Minibinder mutations against a Bombilactobacillus DUF1831 protein

Target, a DUF1831 domain-containing protein from Bombilactobacillus (possibly a single domain of it): MSIFACIDGDSHQYQVHPQLKVYALQDVGFTKSKQGNFTWEYPLSGASPYVATYNLKVKIKSDLKSLSLSVTDQSGLHKVNLFKLADNQELLSQYQYVMDDLVQRAILQRVES

Starting binder, 85 residues: HEETEEERERRRRIALRKEVMRMIWQAIKYLQIAWARRTERTERQLREAFRIFLQARRMFLRNGDLYEIRRILRRALRMLTRLLQ

This is the structural model for those sequences.
């Protein structure tokens, strides 16, 4: 967990939006842990039934500053690099739409390089 | 009272969004089981159920109407349930 997060292969880095409101996390459906940490999971699926499903995980610590982004297989046990998968256009499109939505909702902010 | 009505609408939207997300996960689970068990007879129906599911998922990503998305997911889930028994 750090201030900046980037999944393997992505050219964009993200941070928690500086003006993040907890109600925005609730609106999207983040789950709050006993320790006050927020987790959100979103399924990424390919264009056909035979393409595996992956799990995008977004974690924000209770300080509302520390961010973790990861993509795993459906079990959640093994990290996956979406950008190296064969036939990944639909998966990457879904990933970009989700990240754009989180930015639009002022949950995340894209870090300019 | 106006605040209560607005708060009720927001809470209803949050609950519906959670329900839709749960239905997306459920449809994924059923699609995977149905695909593993597919036959020549069921493959066409399975691909159609997947096409309907994908439509709902894309509407969800674009913040579409949650009631419409739920209706489309229910249709896909009914098709999948019939394919699985």

The site ran from a helical patch on the target (Y23 to V28), across a strand (W40 to P43) and the following loop (S45 to Y50), to a helix carrying E90, Q94, Y97, D101 and R105. The binder covered it with helices 1 and 2 and the loop after helix 2. All structures and binding outcomes here came from computation, and none was measured. Each mutant was made from, and compared with, the incumbent, meaning the best design up to that point.

R17W was computed to be strongly unfavorable. In helix 1 of the binder, R17 had rested against target V28, despite the nearby positive charge of target R105. The tryptophan mutant gave no reliable model of the complex, so its contacts could not be interpreted. The starting design stayed.

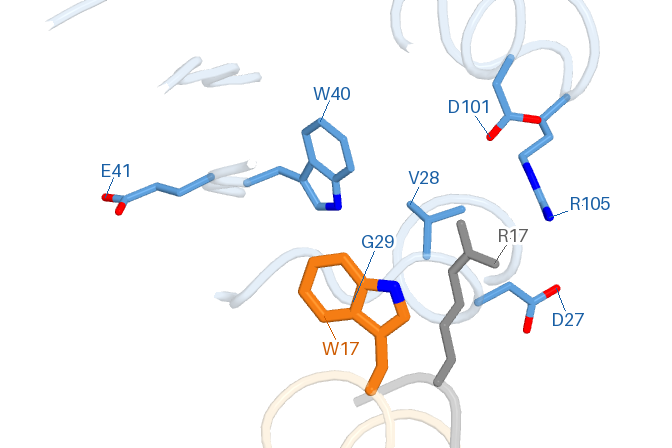
R17W near target D27, V28, W40 and R105, with the old side chain in gray, the new one in orange and target residues in blue. Each close-up shows one of several predicted models, with close polar atoms joined by dashes; some don't hold up in repeat predictions, and the text doesn't count them.

With R17K, predicted affinity was much lower, and the mutation was dropped. Lysine kept the charge that arginine had brought near target V28, yet no dependable binding pose emerged. This suggested that arginine's reach or its flat guanidinium group mattered more than charge alone.

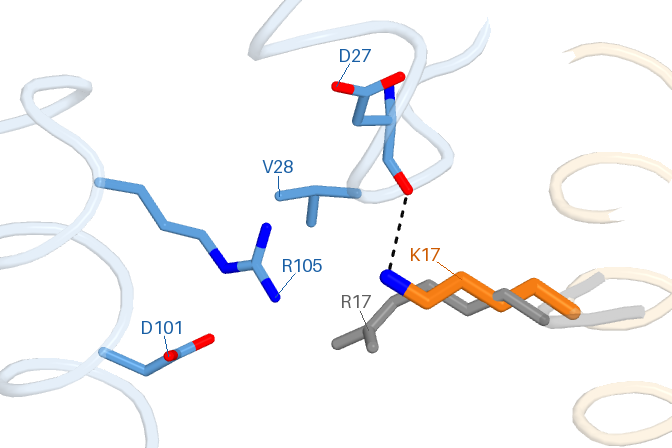
R17K with target D27, V28, D101 and R105.

F50W was predicted to stabilize the complex greatly, and the mutant became the incumbent. F50, in helix 2, had lain against target loop residues A47, S48 and P49. Tryptophan kept that packing and added a hydrogen bond to the A47 backbone, probably benefiting from a ring NH that phenylalanine lacks. Hydrogen bonds also appeared from binder R10 to target Q26, binder R17 to the target V28 backbone, and binder R47 to target Y50.

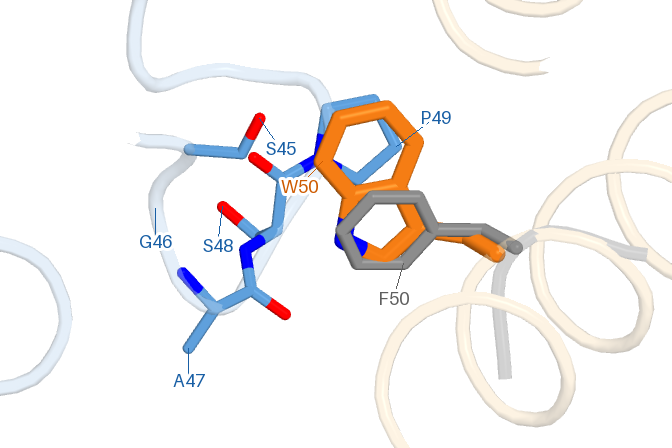
F50W beside the target loop from S45 to P49.

E5P left computed binding about the same and was not kept. Neither glutamate nor proline made steady contact with the target from this position near the start of helix 1, where proline usually disturbs a helix least.

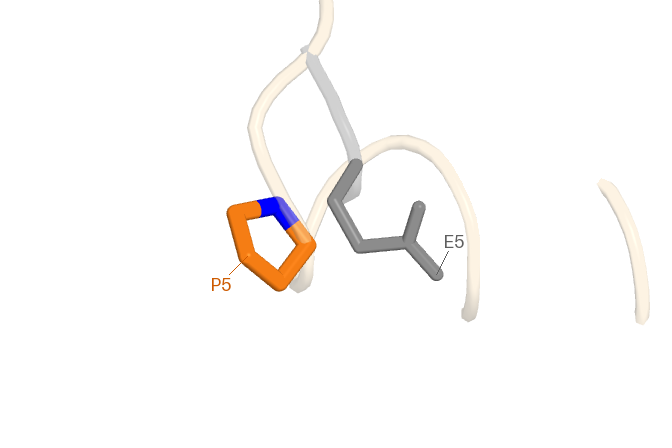
E5P, with no target residue close enough to be drawn.

For R13M + E43L + F60T, computed binding went down sharply, and the mutant was discarded. Binder R13 had sat near the like charge of target R105, and binder E43 had grazed target Y50; neither replacement engaged the target. In helix 2, F60 had packed against target Y42, which threonine scarcely reached. Hydrogen bonds from binder R10, R17 and R57 were also lost. Removing the ring was a plausible cause, but this mutant could not separate the three mutations.

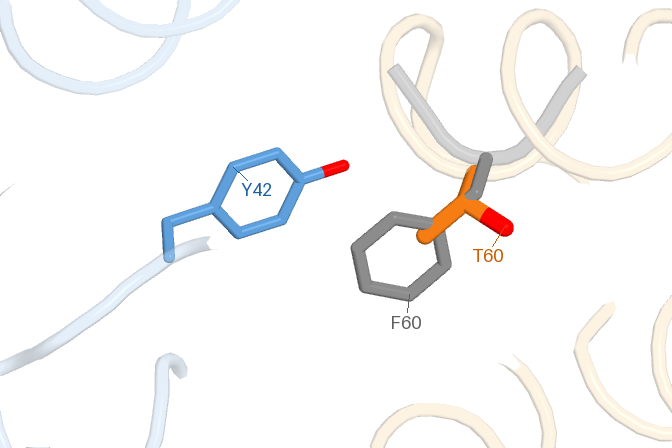
F60T and target Y42.

R57W was predicted to destabilize the complex severely and was set aside. From helix 2, R57 had hydrogen-bonded to target Y42, S45, Q94 and the P43 backbone, while packing against Y42 and P43. No trustworthy pose was found with tryptophan. Its rigid bulk may not have fitted where a flexible arginine could thread between the target's strand and helix.

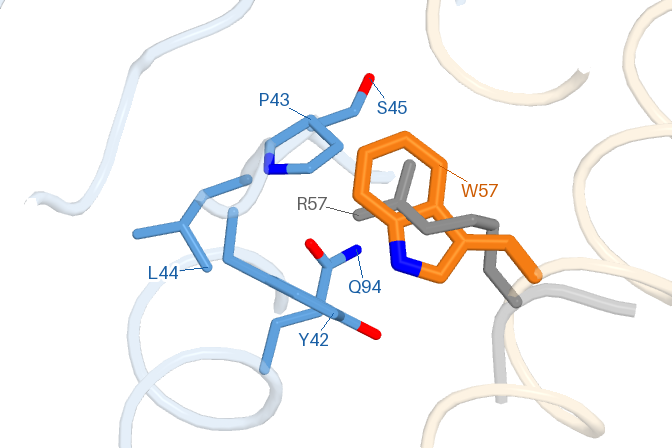
R57W among target Y42, P43, S45 and Q94.

Predicted affinity was higher with I24E, which was carried forward. I24, in helix 1, had only brushed target P43. Glutamate packed against target Y42 and hydrogen-bonded to it, a natural pairing of carboxylate and tyrosine hydroxyl that may explain the gain. Binder M21 also reached target W40, binder W50 bonded to the target G46 backbone, and binder R57 packed on target Q94, although binder R47 lost its bond to target Y50.

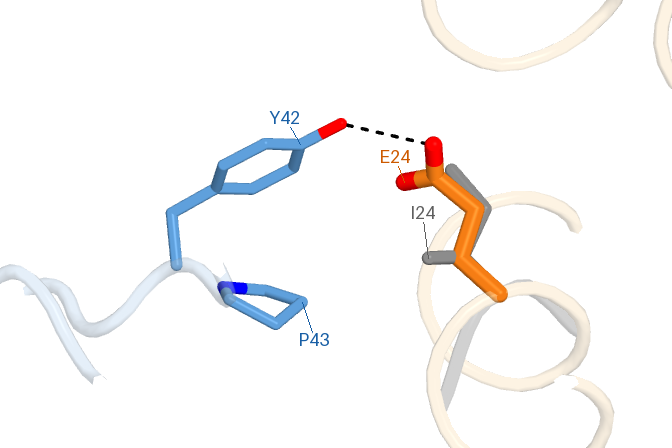
I24E next to target Y42 and P43.

L61N was computed to be unfavorable, so leucine stayed. L61, late in helix 2, had nestled among target Y42, Q94 and Y97. Asparagine hydrogen-bonded to Y42 but retained packing only with Y97, and binder E24 lost its hold on Y42. A new polar contact apparently could not replace nonpolar filling between the tyrosines.

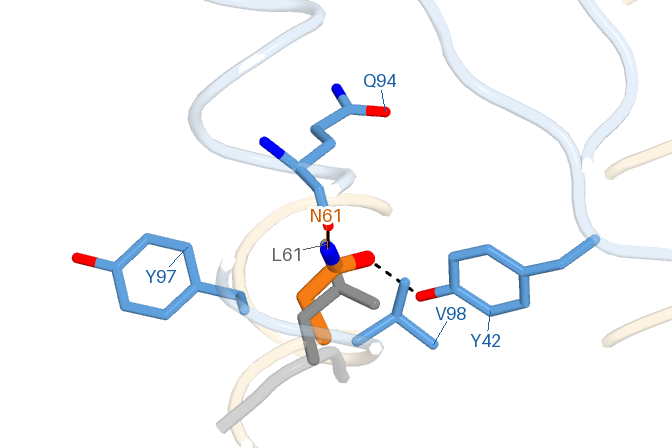
L61N among target Y42, Q94, Y97 and V98.

F60M made computed binding fall steeply and was rejected. Methionine was hydrophobic but made only glancing contact with target Y42, where phenylalanine had packed, and binder R57 stopped packing on target Q94. The position seemed to need the broad face of a ring.

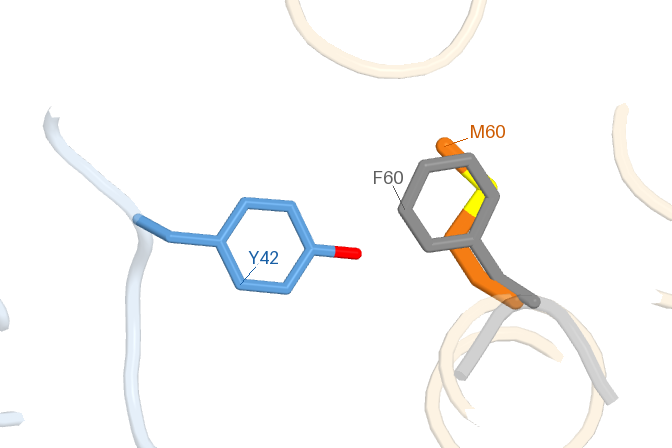
F60M and target Y42.

F60Q also gave a far lower predicted affinity, leaving the incumbent in place. Glutamine hardly met target Y42, and the losses extended to helix 1: the hydrogen bonds from binder E24 to target Y42 and binder R17 to target V28, and the packing of binder M21 on target W40. F60 may therefore have helped seat the neighboring helix as well.

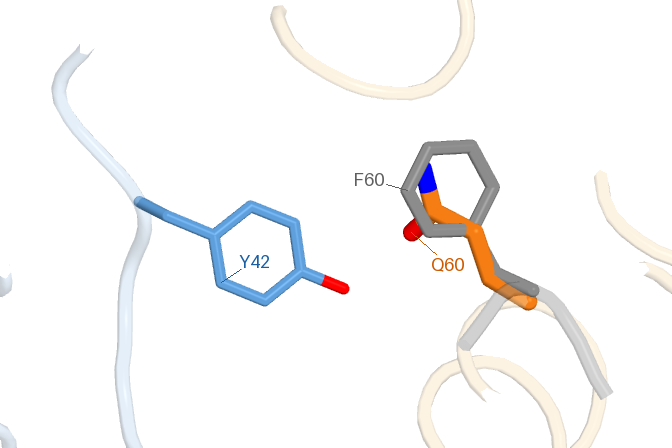
F60Q and target Y42.

R17P was computed to be highly unfavorable and went no further. Arginine's packing and backbone hydrogen bond at target V28 gave way to a faint contact with target D27, and binder I14 lost its packing on D27. Proline lacked the reach and probably distorted the middle of helix 1. New contacts at target G29 and Y50 did not compensate.

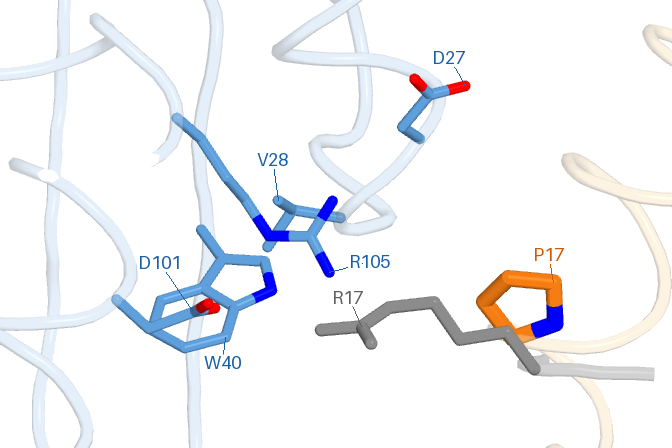
R17P near target D27, V28, W40 and R105.

R10Q had little effect on predicted affinity and was not adopted. R10, in helix 1, had formed a salt bridge with target D27 and hydrogen bonds to target Q26 and the Y23 backbone, whereas glutamine only skimmed D27. Some other contacts were lost too, but binder R17 gained a salt bridge with target D101 and binder K18 bonded to the target Q26 backbone. This rearrangement may have offset the losses.

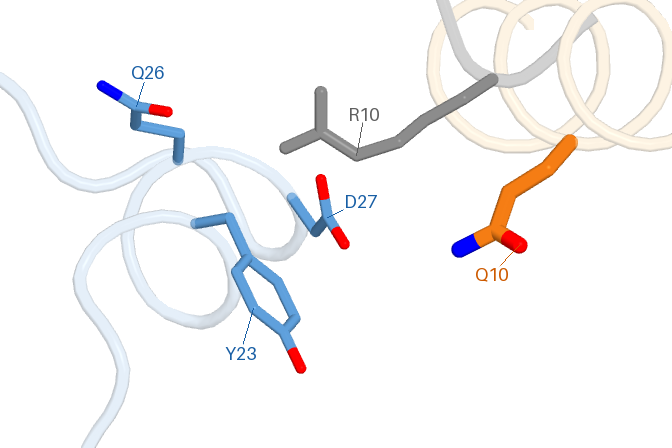
R10Q with target Y23, Q26 and D27.

I14N + R17L + W50L was predicted to destabilize the complex heavily and was abandoned. Asparagine gave up the packing of binder I14 on target D27. L17 lay against target V28 and G29 but could not make arginine's hydrogen bond. L50 packed on target P49 and Y50, losing tryptophan's bonds to the target G46 and A47 backbone. Both ends of the interface changed, so no single mutation could be blamed.

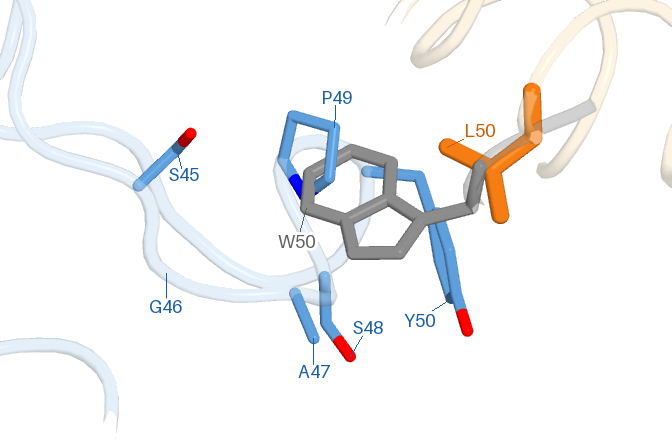
W50L beside the target loop from S45 to Y50.

Computed binding held roughly steady with R62K, and the incumbent was retained. At the end of helix 2, lysine packed against target Y97 as arginine had. A long, positively charged side chain of either kind seemed to suit this aromatic neighbor.

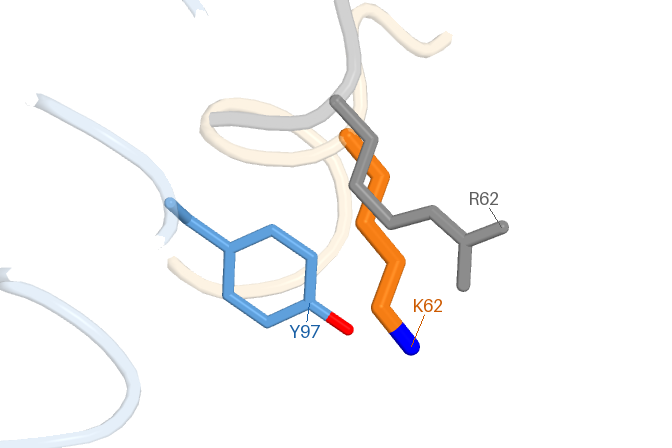
R62K against target Y97.

With E24I + L31G + R57T, computed binding went up, and this mutant took over as incumbent. Restoring isoleucine at binder position 24 removed the hydrogen bond to target Y42. Position 31, in helix 1, had no steady target contact before or after. Threonine gave up R57's hydrogen bonds and only lightly contacted target Y42 and Q94. Binder L46 gained packing on target P49, while binder M21 left target W40 and binder W50 lost its bond to target A47. These contacts did not explain the gain, and no mutation could be credited alone, but E24 and R57 were evidently dispensable in this combination.

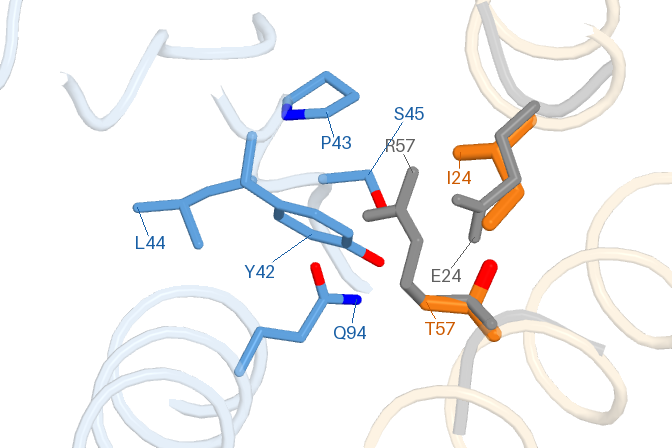
R57T and E24I near target Y42, P43, S45 and Q94.

W35H was computed to be about neutral and was not taken up. Late in helix 1, histidine packed against target P49 and Y50 just as tryptophan had, suggesting that a smaller ring was enough there.

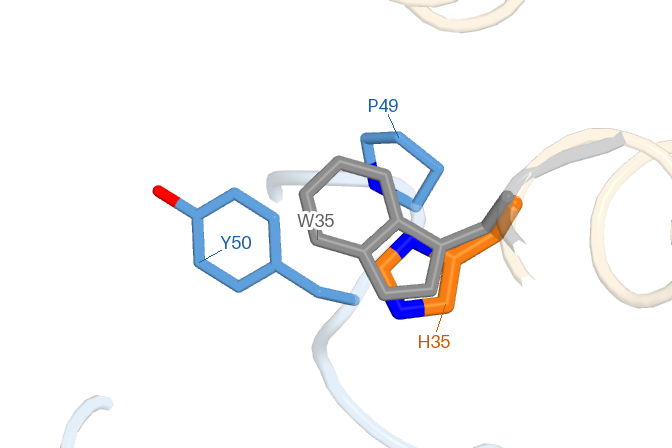
W35H against target P49 and Y50.

Predicted affinity was essentially unchanged for I28L + L54I + N63D, so the incumbent stood. Binder L28 kept isoleucine's packing on target P43 but lost target T53. In helix 2, I54 only grazed target A47 and E90, against which leucine had packed. In the binder's loop, aspartate exchanged N63's hydrogen bonds to target D101 and R105 for a salt bridge with R105. Small gains and losses may have canceled.

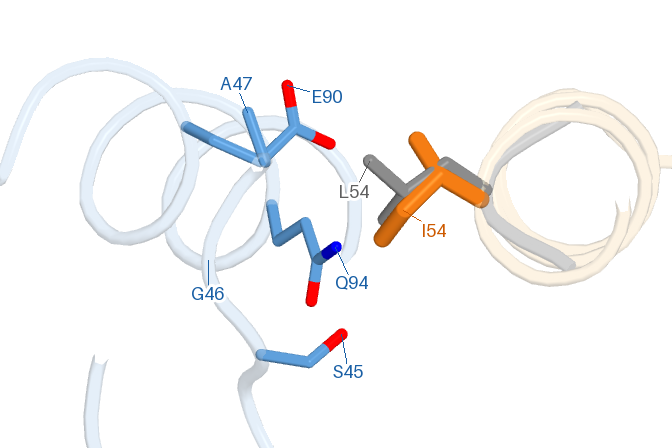
L54I near target S45, G46, A47, E90 and Q94.

W25S + I28S + R58H made no clear difference to computed binding and was not carried forward. In helix 1, serine gave up most of W25's contact with target E41, P43 and N55, while S28 kept packing only on target T53. In helix 2, histidine replaced R58's salt bridge to target E90 with a hydrogen bond and packing. Binder M21 gained packing on target W40, and binder Q32 on target A52 and T53, perhaps making up for the smaller side chains.

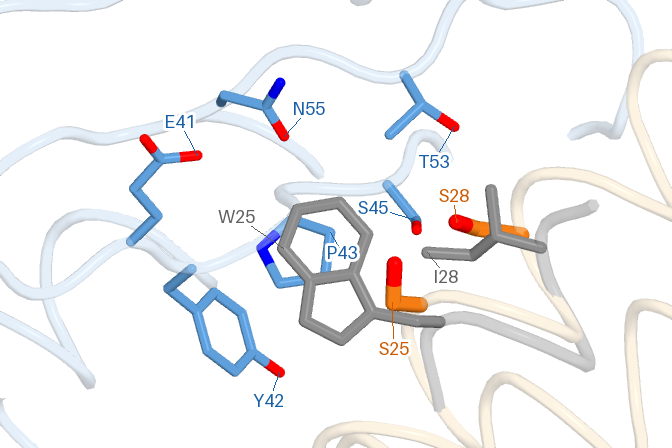
I28S and W25S near target E41, P43, T53 and N55.

F60M, now in the background containing T57, was again predicted to destabilize the complex, though less severely than before, and was rejected. Methionine once more made little contact with target Y42, and binder L54 lost its packing on target E90. The predicted preference for phenylalanine thus held in both backgrounds.

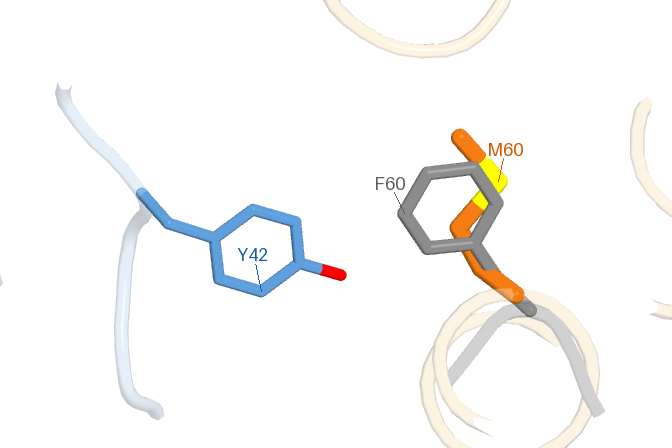
F60M beside target Y42.

The best design overall carried L31G + F50W + R57T, with position 24 back at its original isoleucine. Its predicted affinity was far higher than that of the starting binder, and its interface was modelled with confidence.

Final binder: HEETEEERERRRRIALRKEVMRMIWQAIKYGQIAWARRTERTERQLREAWRIFLQATRMFLRNGDLYEIRRILRRALRMLTRLLQ

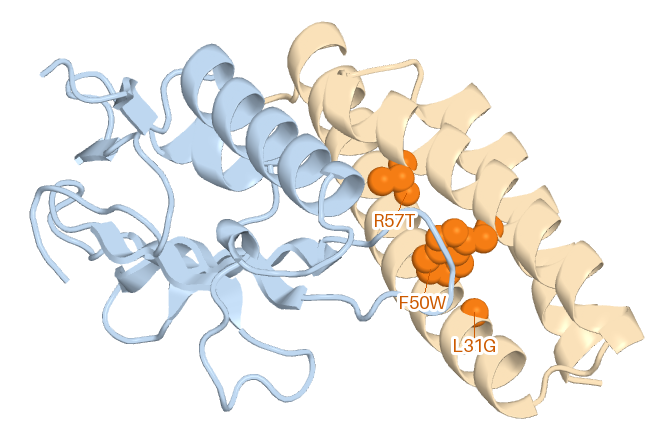
The whole final complex, with the target in pale blue, the binder in pale orange and side chains that differ from the start as orange spheres.

For this target, the predictions favored a binder whose interface rested on positions 17, 50, 60 and 61. They favored arginine at 17 against target V28, and tryptophan at 50, offering both a ring and a hydrogen-bond donor to the target's G46 to P49 loop. Around target Y42 they favored phenylalanine at 60 and a nonpolar leucine at 61, which also reached target Q94 and Y97. Glutamate at 24 helped alongside R57, but the best design did without either. There was more freedom at binder positions 5, 10, 35 and 62 and, in the combinations tried, at 25, 28, 54, 58 and 63. The changes to avoid, by these predictions, were replacing R17 even with lysine, removing the ring at 60, putting polar asparagine at 61 and placing bulky tryptophan at 57.